The target is a bacterial protein containing a DUF4258 domain. The site on it spans helices, strands and neighbouring loops, mixing acidic and basic side chains with small hydrophobic patches.

Target sequence: MKLITKIRNYIKNGKYEVTEHADKEAQDDDVSISDIKNAILNGEIVKKYTHDPRGTRYKILGKTLDNQDLFVICKFNDIQEVKIITVFIKEEP

The binder is a nanobody, numbered sequentially along its chain, and it starts as: QVQLVQSGGGLVQAGGSLRLSCAASVRISDLHEMGWYRQAPGKQRELVADITRSGGTLYADSGKGRFTISRDNAKNTVYLQMNRLKPEDTAVYYCHAHRRLTSADQAWGQGTQVTVSS

Modelled complex:
Amino acid sequence: MKLITKIRNYIKNGKYEVTEHADKEAQDDDVSISDIKNAILNGEIVKKYTHDPRGTRYKILGKTLDNQDLFVICKFNDIQEVKIITVFIKEEP
Amino acid sequence: QVQLVQSGGGLVQAGGSLRLSCAASVRISDLHEMGWYRQAPGKQRELVADITRSGGTLYADSGKGRFTISRDNAKNTVYLQMNRLKPEDTAVYYCHAHRRLTSADQAWGQGTQVTVSS
């Protein structure tokens, strides 16, 4: 099973948590939890951070519900959930 | 604490329709998101539909094209209209809300049985 499919299944089953950091970033960018869900469900992993001392993290690029590009940084936690660590809108050059 | 009280549901023949309702103890315009999950016997709970404070909607594939989520801010209520019901839609349906973005501020309704007979 592809890694993105595993992450999507956790999201579909409601097995996720959002950090206070990600909550604040989402508020600052007017991003909802549904936008984050949509970006994961229809997006792709674009980077894998394997040398992070906090554990392996995945950067997903997907779309918000109103079609803006959103980056989501997440990891698996020890209680079989996806932990949403960071979110931000992809800025145009 | 956000309390969610569900109504609707019941037994319906395949091809039929049901509307589920979920009333909140707070103004739903103050909630970040509301939505529906369902759980069939022996299966994991799964997302059905979400609606955001701004009115954006997210639908799971299983009900896409047949299910519609909507809200009525004046009645403090979110609805799930389910059309062309199939036996596979048989499950307990749970209303869900995020008061804030963090998962710690989630609320769940008591559950409503939907049974679709062939």

Every structure and binding outcome described here is computed, and none is measured. Each candidate makes its swaps on the running best, initially the starting design.

## Candidate 1: positions 57 and 103

Q: The binder's Thr57, in CDR2, grazes target Leu65, while its Ser103, in CDR3, rests against target Glu17. What do T57M and S103F do together?

A: Predicted affinity is about the same, and neither swap is kept. Met57 still only grazes Leu65. Phe103 lies against the target's Val18, Asp23, Ala26 and Ile33, with a backbone hydrogen bond to Asp23. The contacts do not explain why this broader packing brings no gain.

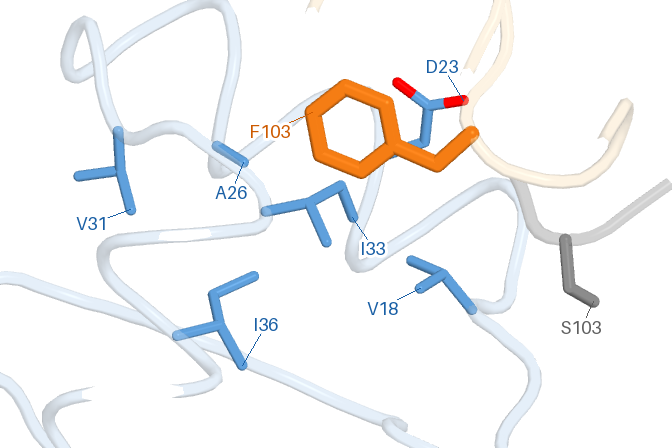
S103F near target Val18, Asp23, Ala26 and Ile33, with the old binder laid onto the new pose (old side chain gray, new orange, target residues blue). The close-ups each come from a single predicted structure, whose polar contacts are dashed; the discussion ignores those that don't recur across predictions.

## Candidate 2: position 98

Q: His98 in CDR3 hydrogen-bonds to target Tyr16 and leans on target Ile33. How does H98Y fare?

A: It underperforms in silico and is dropped. Tyr98 keeps the Ile33 contact but loses the hydrogen bond. The longer tyrosine probably cannot put a polar atom where histidine holds its ring nitrogen.

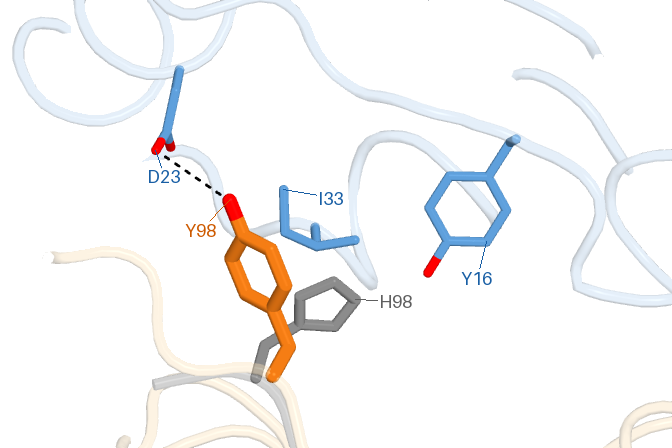
H98Y with target Tyr16, Asp23 and Ile33.

## Candidate 3: position 52

Q: Thr52 in CDR2 only brushes the target's Ser32, Ser34 and Leu65. What follows from T52D?

A: Predicted affinity is far lower, so threonine stays. The candidate cannot be reliably placed on the target, leaving no contacts to read. One possibility is that another negative charge is costly near the binder's own Glu33 and Asp50.

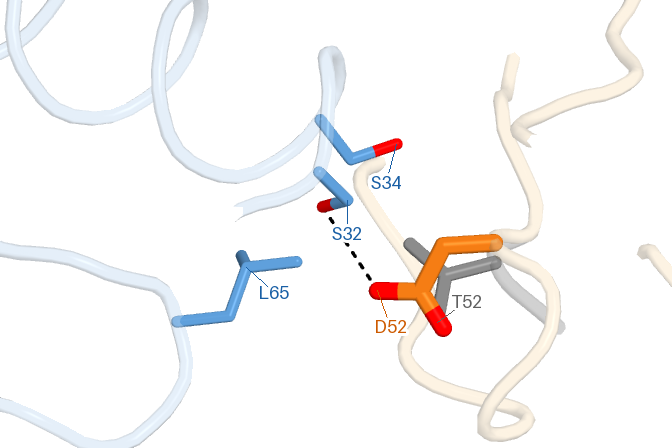
T52D with target Ser32, Ser34 and Leu65.

## Candidate 4: position 57

Q: The binder's Thr57 sits at the fringe of the interface, just reaching target Leu65. What happens when T57S removes its methyl group?

A: The candidate is level with the running best in silico and is not adopted. Ser57 makes the same faint contact, suggesting that the methyl contributes little.

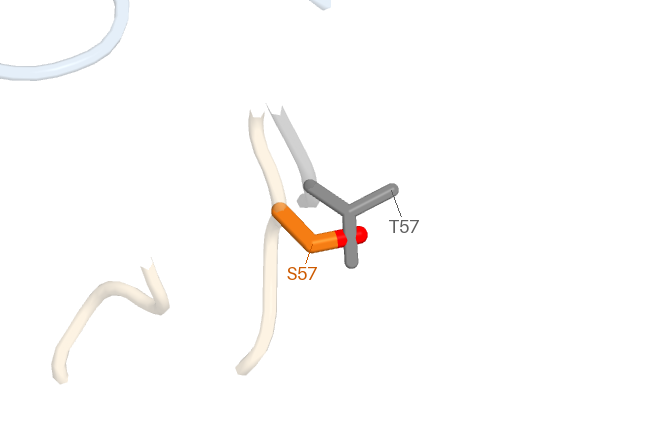
T57S, with no target residue close enough to draw.

## Candidate 5: position 33

Q: Glu33 in CDR1 touches target Ile33, hydrogen-bonds to target Ser34 and forms a salt bridge with target Lys37. What does E33R do?

A: It underperforms in silico by a wide margin and is discarded. No dependable binding pose emerges. A long, positive side chain would likely repel Lys37 and could not accept a hydrogen bond from Ser34.

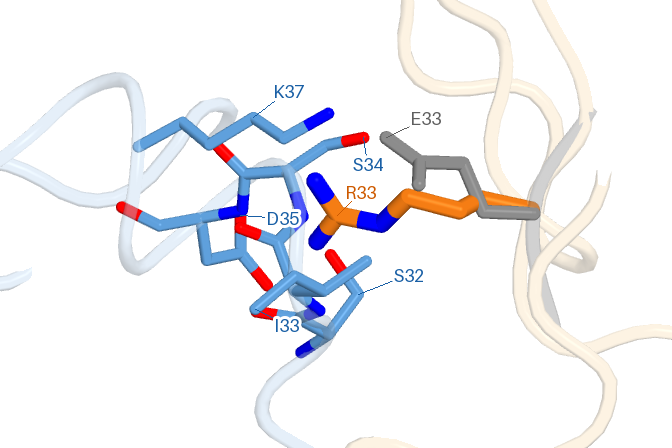
E33R laid onto the earlier design's pose, with target Ser32, Ile33, Ser34, Asp35 and Lys37.

## Candidate 6: position 98

Q: H98V puts a small, branched hydrophobe where the binder's His98 meets target Tyr16 and Ile33. How does it compare?

A: Predicted affinity is much lower, and histidine stays. The modelled complex is too uncertain to interpret, but valine's side chain cannot hydrogen-bond to Tyr16 and may be too short to reach Ile33.

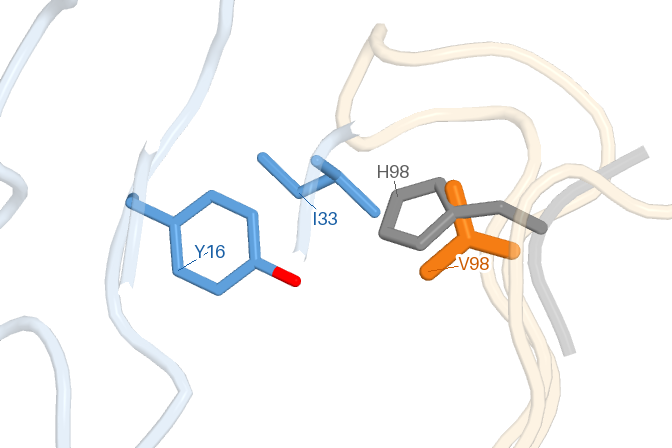
H98V with target Tyr16 and Ile33.

## Candidate 7: position 32

Q: His32 in CDR1 rests on target Ile33. What is the effect of H32F?

A: The swap gives lower predicted affinity and is left behind. Phe32 contacts target Gln27 instead of Ile33, and the binder's Leu58 loses touch with target Asn38. The larger, nonpolar ring seems to fit poorly where histidine sits.

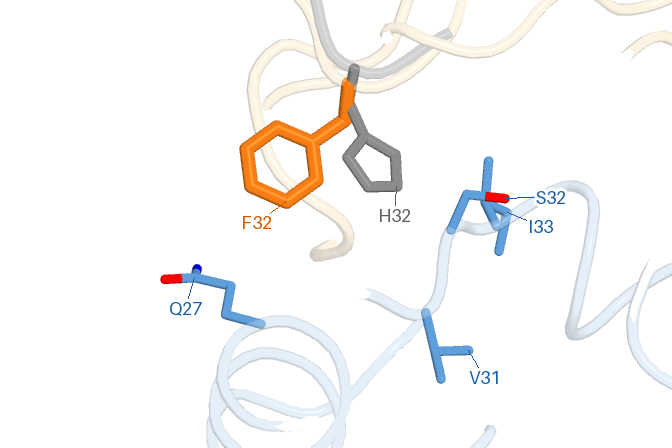
H32F with target Gln27, Val31, Ser32 and Ile33.

## Candidate 8: position 32

Q: H32Y replaces the same binder histidine, beside target Ile33, with a ring carrying a hydroxyl. How does this one do?

A: It underperforms the running best in silico and is not kept. Tyr32 meets the target's Gln27 and Ser32 and hydrogen-bonds to its Val31 backbone. Like phenylalanine, it leaves Ile33, a loss the new bond apparently does not repay.

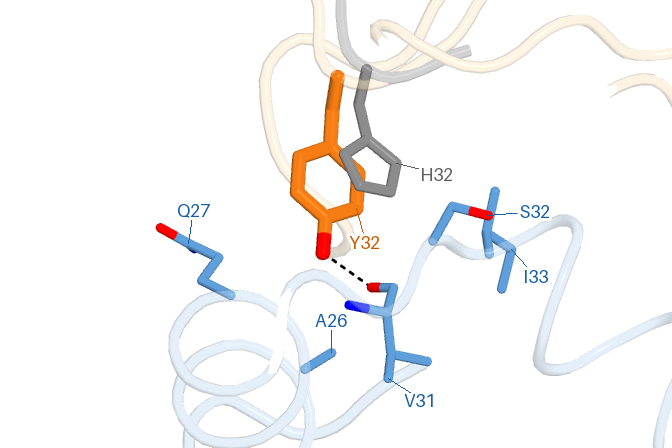
H32Y with target Gln27, Val31, Ser32 and Ile33.

## Candidate 9: position 57

Q: The binder's Thr57 skims target Leu65. What does the more hydrophobic side chain of T57L bring?

A: Predicted affinity is essentially unchanged, so the running best stands. Leu57 also just skims Leu65, probably lying too far away to bury much surface.

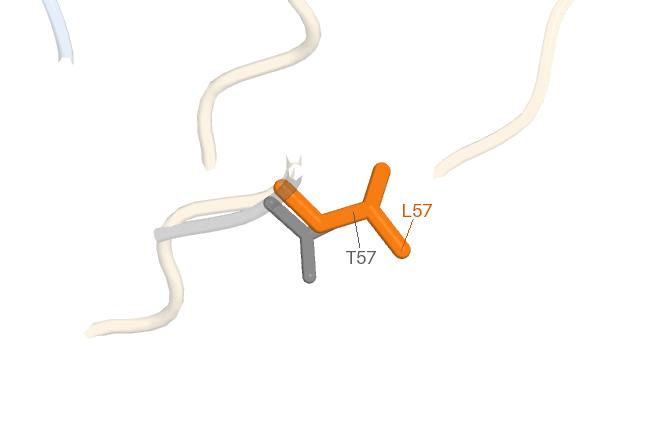
T57L, with no target residue near enough to show.

## Candidate 10: positions 98 and 100

Q: In CDR3, His98 engages target Tyr16 and Ile33, and Arg100 forms salt bridges with target Glu20 and Asp23. What comes of H98M with R100K?

A: The pair greatly underperforms in silico, and both swaps are dropped. There is no trustworthy pose. Methionine lacks histidine's polar ring, and lysine keeps arginine's charge without its broad hydrogen-bonding group, so either or both could be responsible.

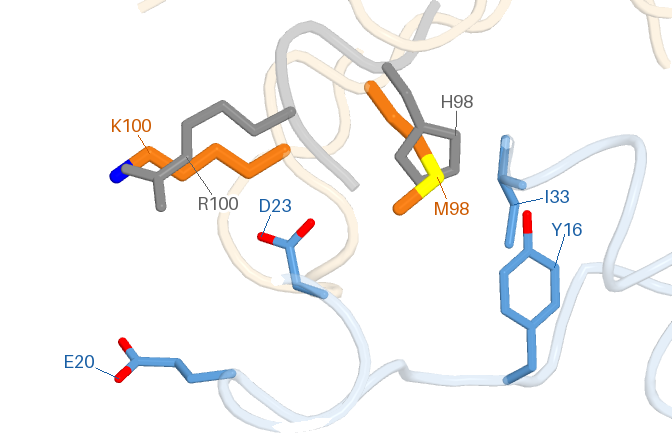
H98M and R100K with target Tyr16, Glu20, Asp23 and Ile33.

## Candidate 11: position 33

Q: The binder's Glu33 contacts target Ile33 and Ser34 and pairs with target Lys37. What happens when E33D shortens it by one carbon?

A: Predicted affinity is far higher, and this becomes the running best. Asp33 gives up the salt bridge but still touches Ile33. It hydrogen-bonds to the target's Ser32 and Ser34 side chains and to its backbone at Ile33 and Ser34. The binder's Asp50 also gains a hydrogen bond to Ser34.

These target residues lie at the start of a helix, where backbone NH groups lack their usual partners. The shorter acid probably sits at a good distance to cap that end.

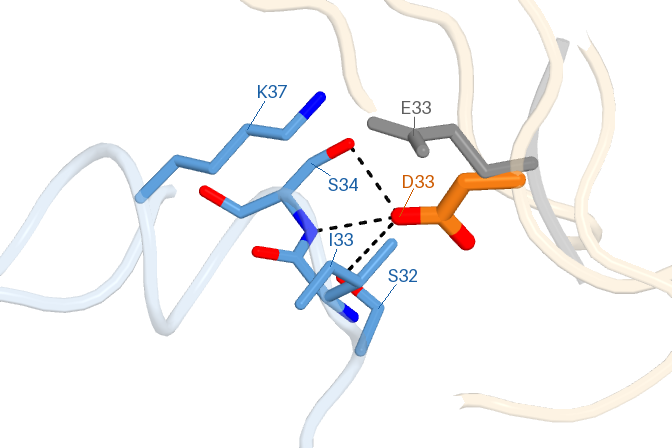
E33D with target Ser32, Ile33, Ser34 and Lys37.

## Candidate 12: position 58

Q: Leu58 in CDR2 lies against target Lys37 and Asn38. How does L58F fare?

A: With far lower predicted affinity, it is set aside. Its placement on the target is uncertain. A rigid ring may be too bulky for the space leucine fills against this helix.

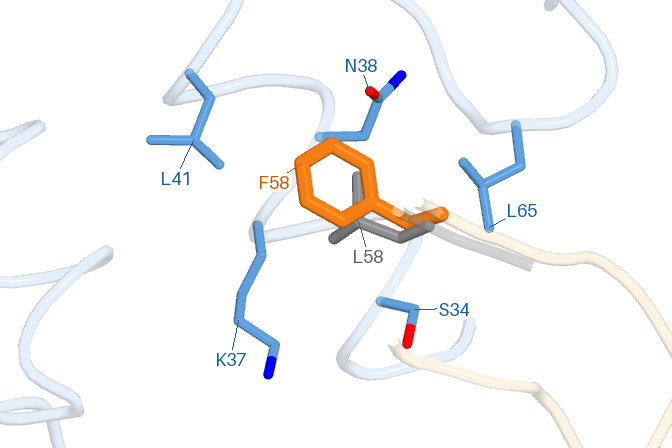
L58F with target Ser34, Lys37, Asn38, Leu41 and Leu65.

## Candidate 13: position 103

Q: In the running best, Ser103 makes only glancing contact with target Glu17. What does S103R do?

A: It outperforms the running best in silico and is carried forward with E33D. Arg103 forms a salt bridge with target Glu81. The binder's Gln44 gains a hydrogen bond to target Lys15, and its Leu101 gains a backbone hydrogen bond to target Asp23. Arginine's reach and charge likely supply a pairing that neither serine nor phenylalanine can offer.

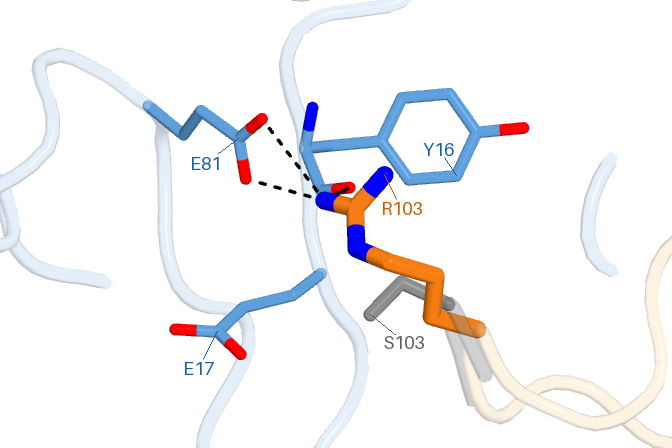
S103R with target Tyr16, Glu17 and Glu81.

## Candidate 14: positions 33 and 100

Q: The binder's Asp33 hydrogen-bonds to target Ser32, Ile33 and Ser34, while its Arg100 pairs with target Asp23 and touches target Gln27. What results from D33E with R100G?

A: The candidate heavily underperforms in silico, and neither swap is kept. Glu33 regains the bridge to target Lys37 but loses the bonds to Ser32 and the Ile33 backbone. Gly100 has no stable contact.

Elsewhere, binder Asp50 loses its bond to Ser34. Target Asp23 loses its bond to binder Leu101 and its contact with binder Thr102, and now lies near the like-charged binder Asp105. Undoing E33D probably explains much of the drop, so the cost of R100G alone is unknown.

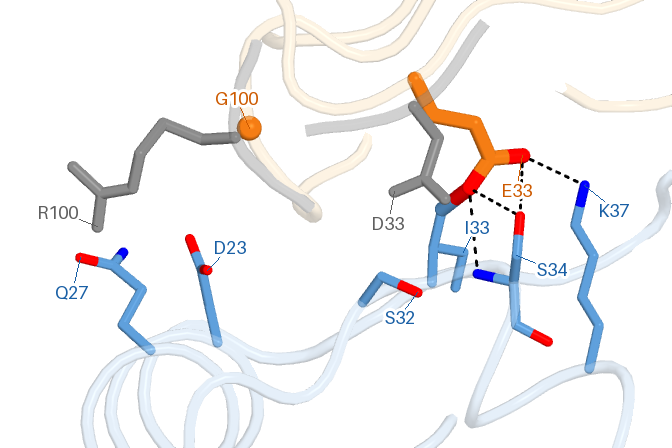
D33E and R100G with target Asp23, Gln27, Ser32, Ile33, Ser34 and Lys37.

## Candidate 15: position 57

Q: The binder's Thr57 still lightly touches target Leu65. What about trimming it with T57A?

A: Predicted affinity holds about steady, and threonine is retained. Ala57 keeps the marginal contact, as expected of a peripheral position. Binder Asp33 loses its bond to the target's Ser34 backbone without evident cost.

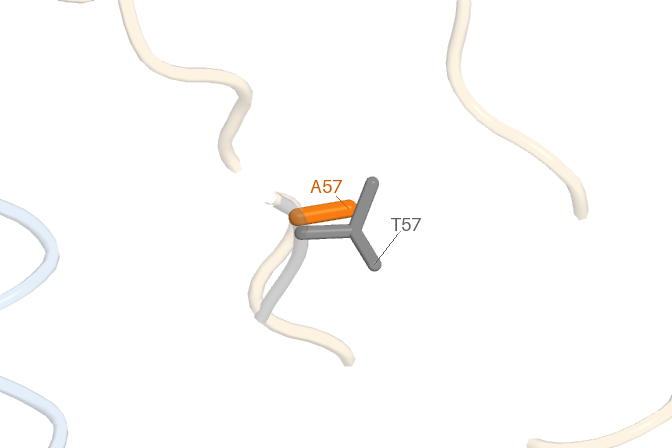
T57A, with no target residue within drawing range.

## Candidate 16: positions 32 and 56

Q: The binder's His32 now only brushes target Val31 and Ser32, and Gly56 in CDR2 grazes target Leu65. How do H32K and G56D perform together?

A: Predicted affinity is higher, and both swaps join the running best. Lys32 hydrogen-bonds to the Val31 backbone, while Asp56 and binder Leu58 settle against Leu65. Binder Arg53 gains a salt bridge with target Asp30. The binder's Gln44 loses its bond to target Lys15, and its His98 stops packing against target Tyr16, though their hydrogen bond remains.

Flexible lysine may suit this loop better than a large ring, or the closer CDR2 packing may drive the gain. Neither swap is tested alone, and Tyr32 reaches the same backbone without benefit.

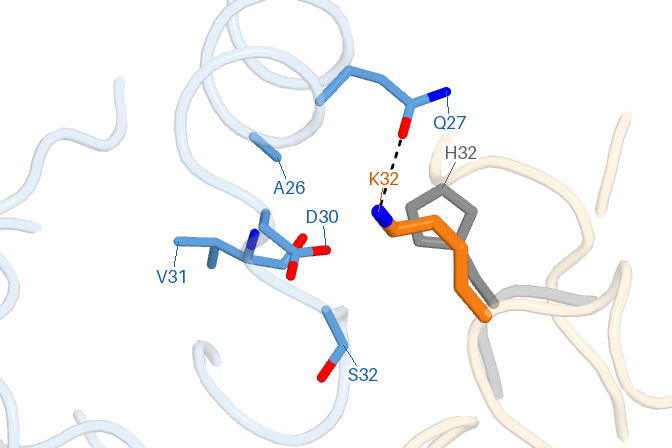
H32K with target Gln27, Asp30, Val31 and Ser32.

## The overall best design

Candidate 16 carries H32K, E33D, G56D and S103R. Its modelled interface is confident, and its predicted affinity is far higher than the starting design's.

Final sequence: QVQLVQSGGGLVQAGGSLRLSCAASVRISDLKDMGWYRQAPGKQRELVADITRSGDTLYADSGKGRFTISRDNAKNTVYLQMNRLKPEDTAVYYCHAHRRLTRADQAWGQGTQVTVSS

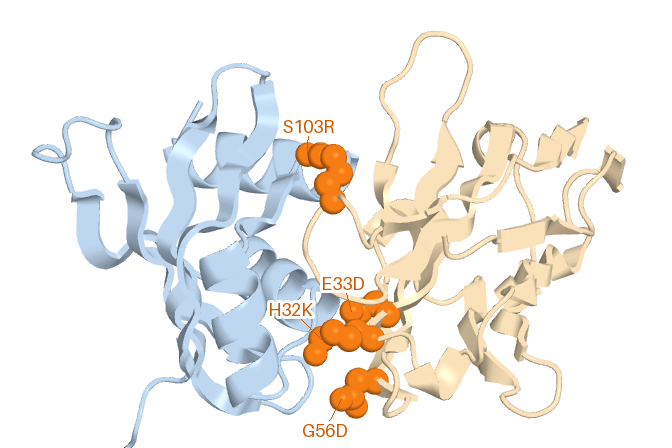
The final complex, target pale blue and binder pale orange, with side chains that differ from the start as orange spheres.

## What this target wants

Above all, the predictions favor a short acid at binder position 33, facing the target's Ser32, Ile33 and Ser34. They also favor histidine at 98 for target Tyr16 and Ile33, leucine at 58 against target Lys37 and Asn38, and arginine at 103 to reach target Glu81. The binder's Lys32 and Asp56 are supported only as a pair.

In the modelled complex, the binder's Arg100, Leu101 and Thr102 gather around target Asp23, its Tyr37 and Asp50 hold target Lys37, and its Leu47 backbone bonds to that of target Lys12. These contacts look worth preserving, though none is tested in isolation.

On the binder, position 57 tolerates every swap tried. The predictions argue against arginine or a return to glutamate at 33, aspartate at 52, phenylalanine at 58, phenylalanine or tyrosine at 32, and giving up histidine at 98.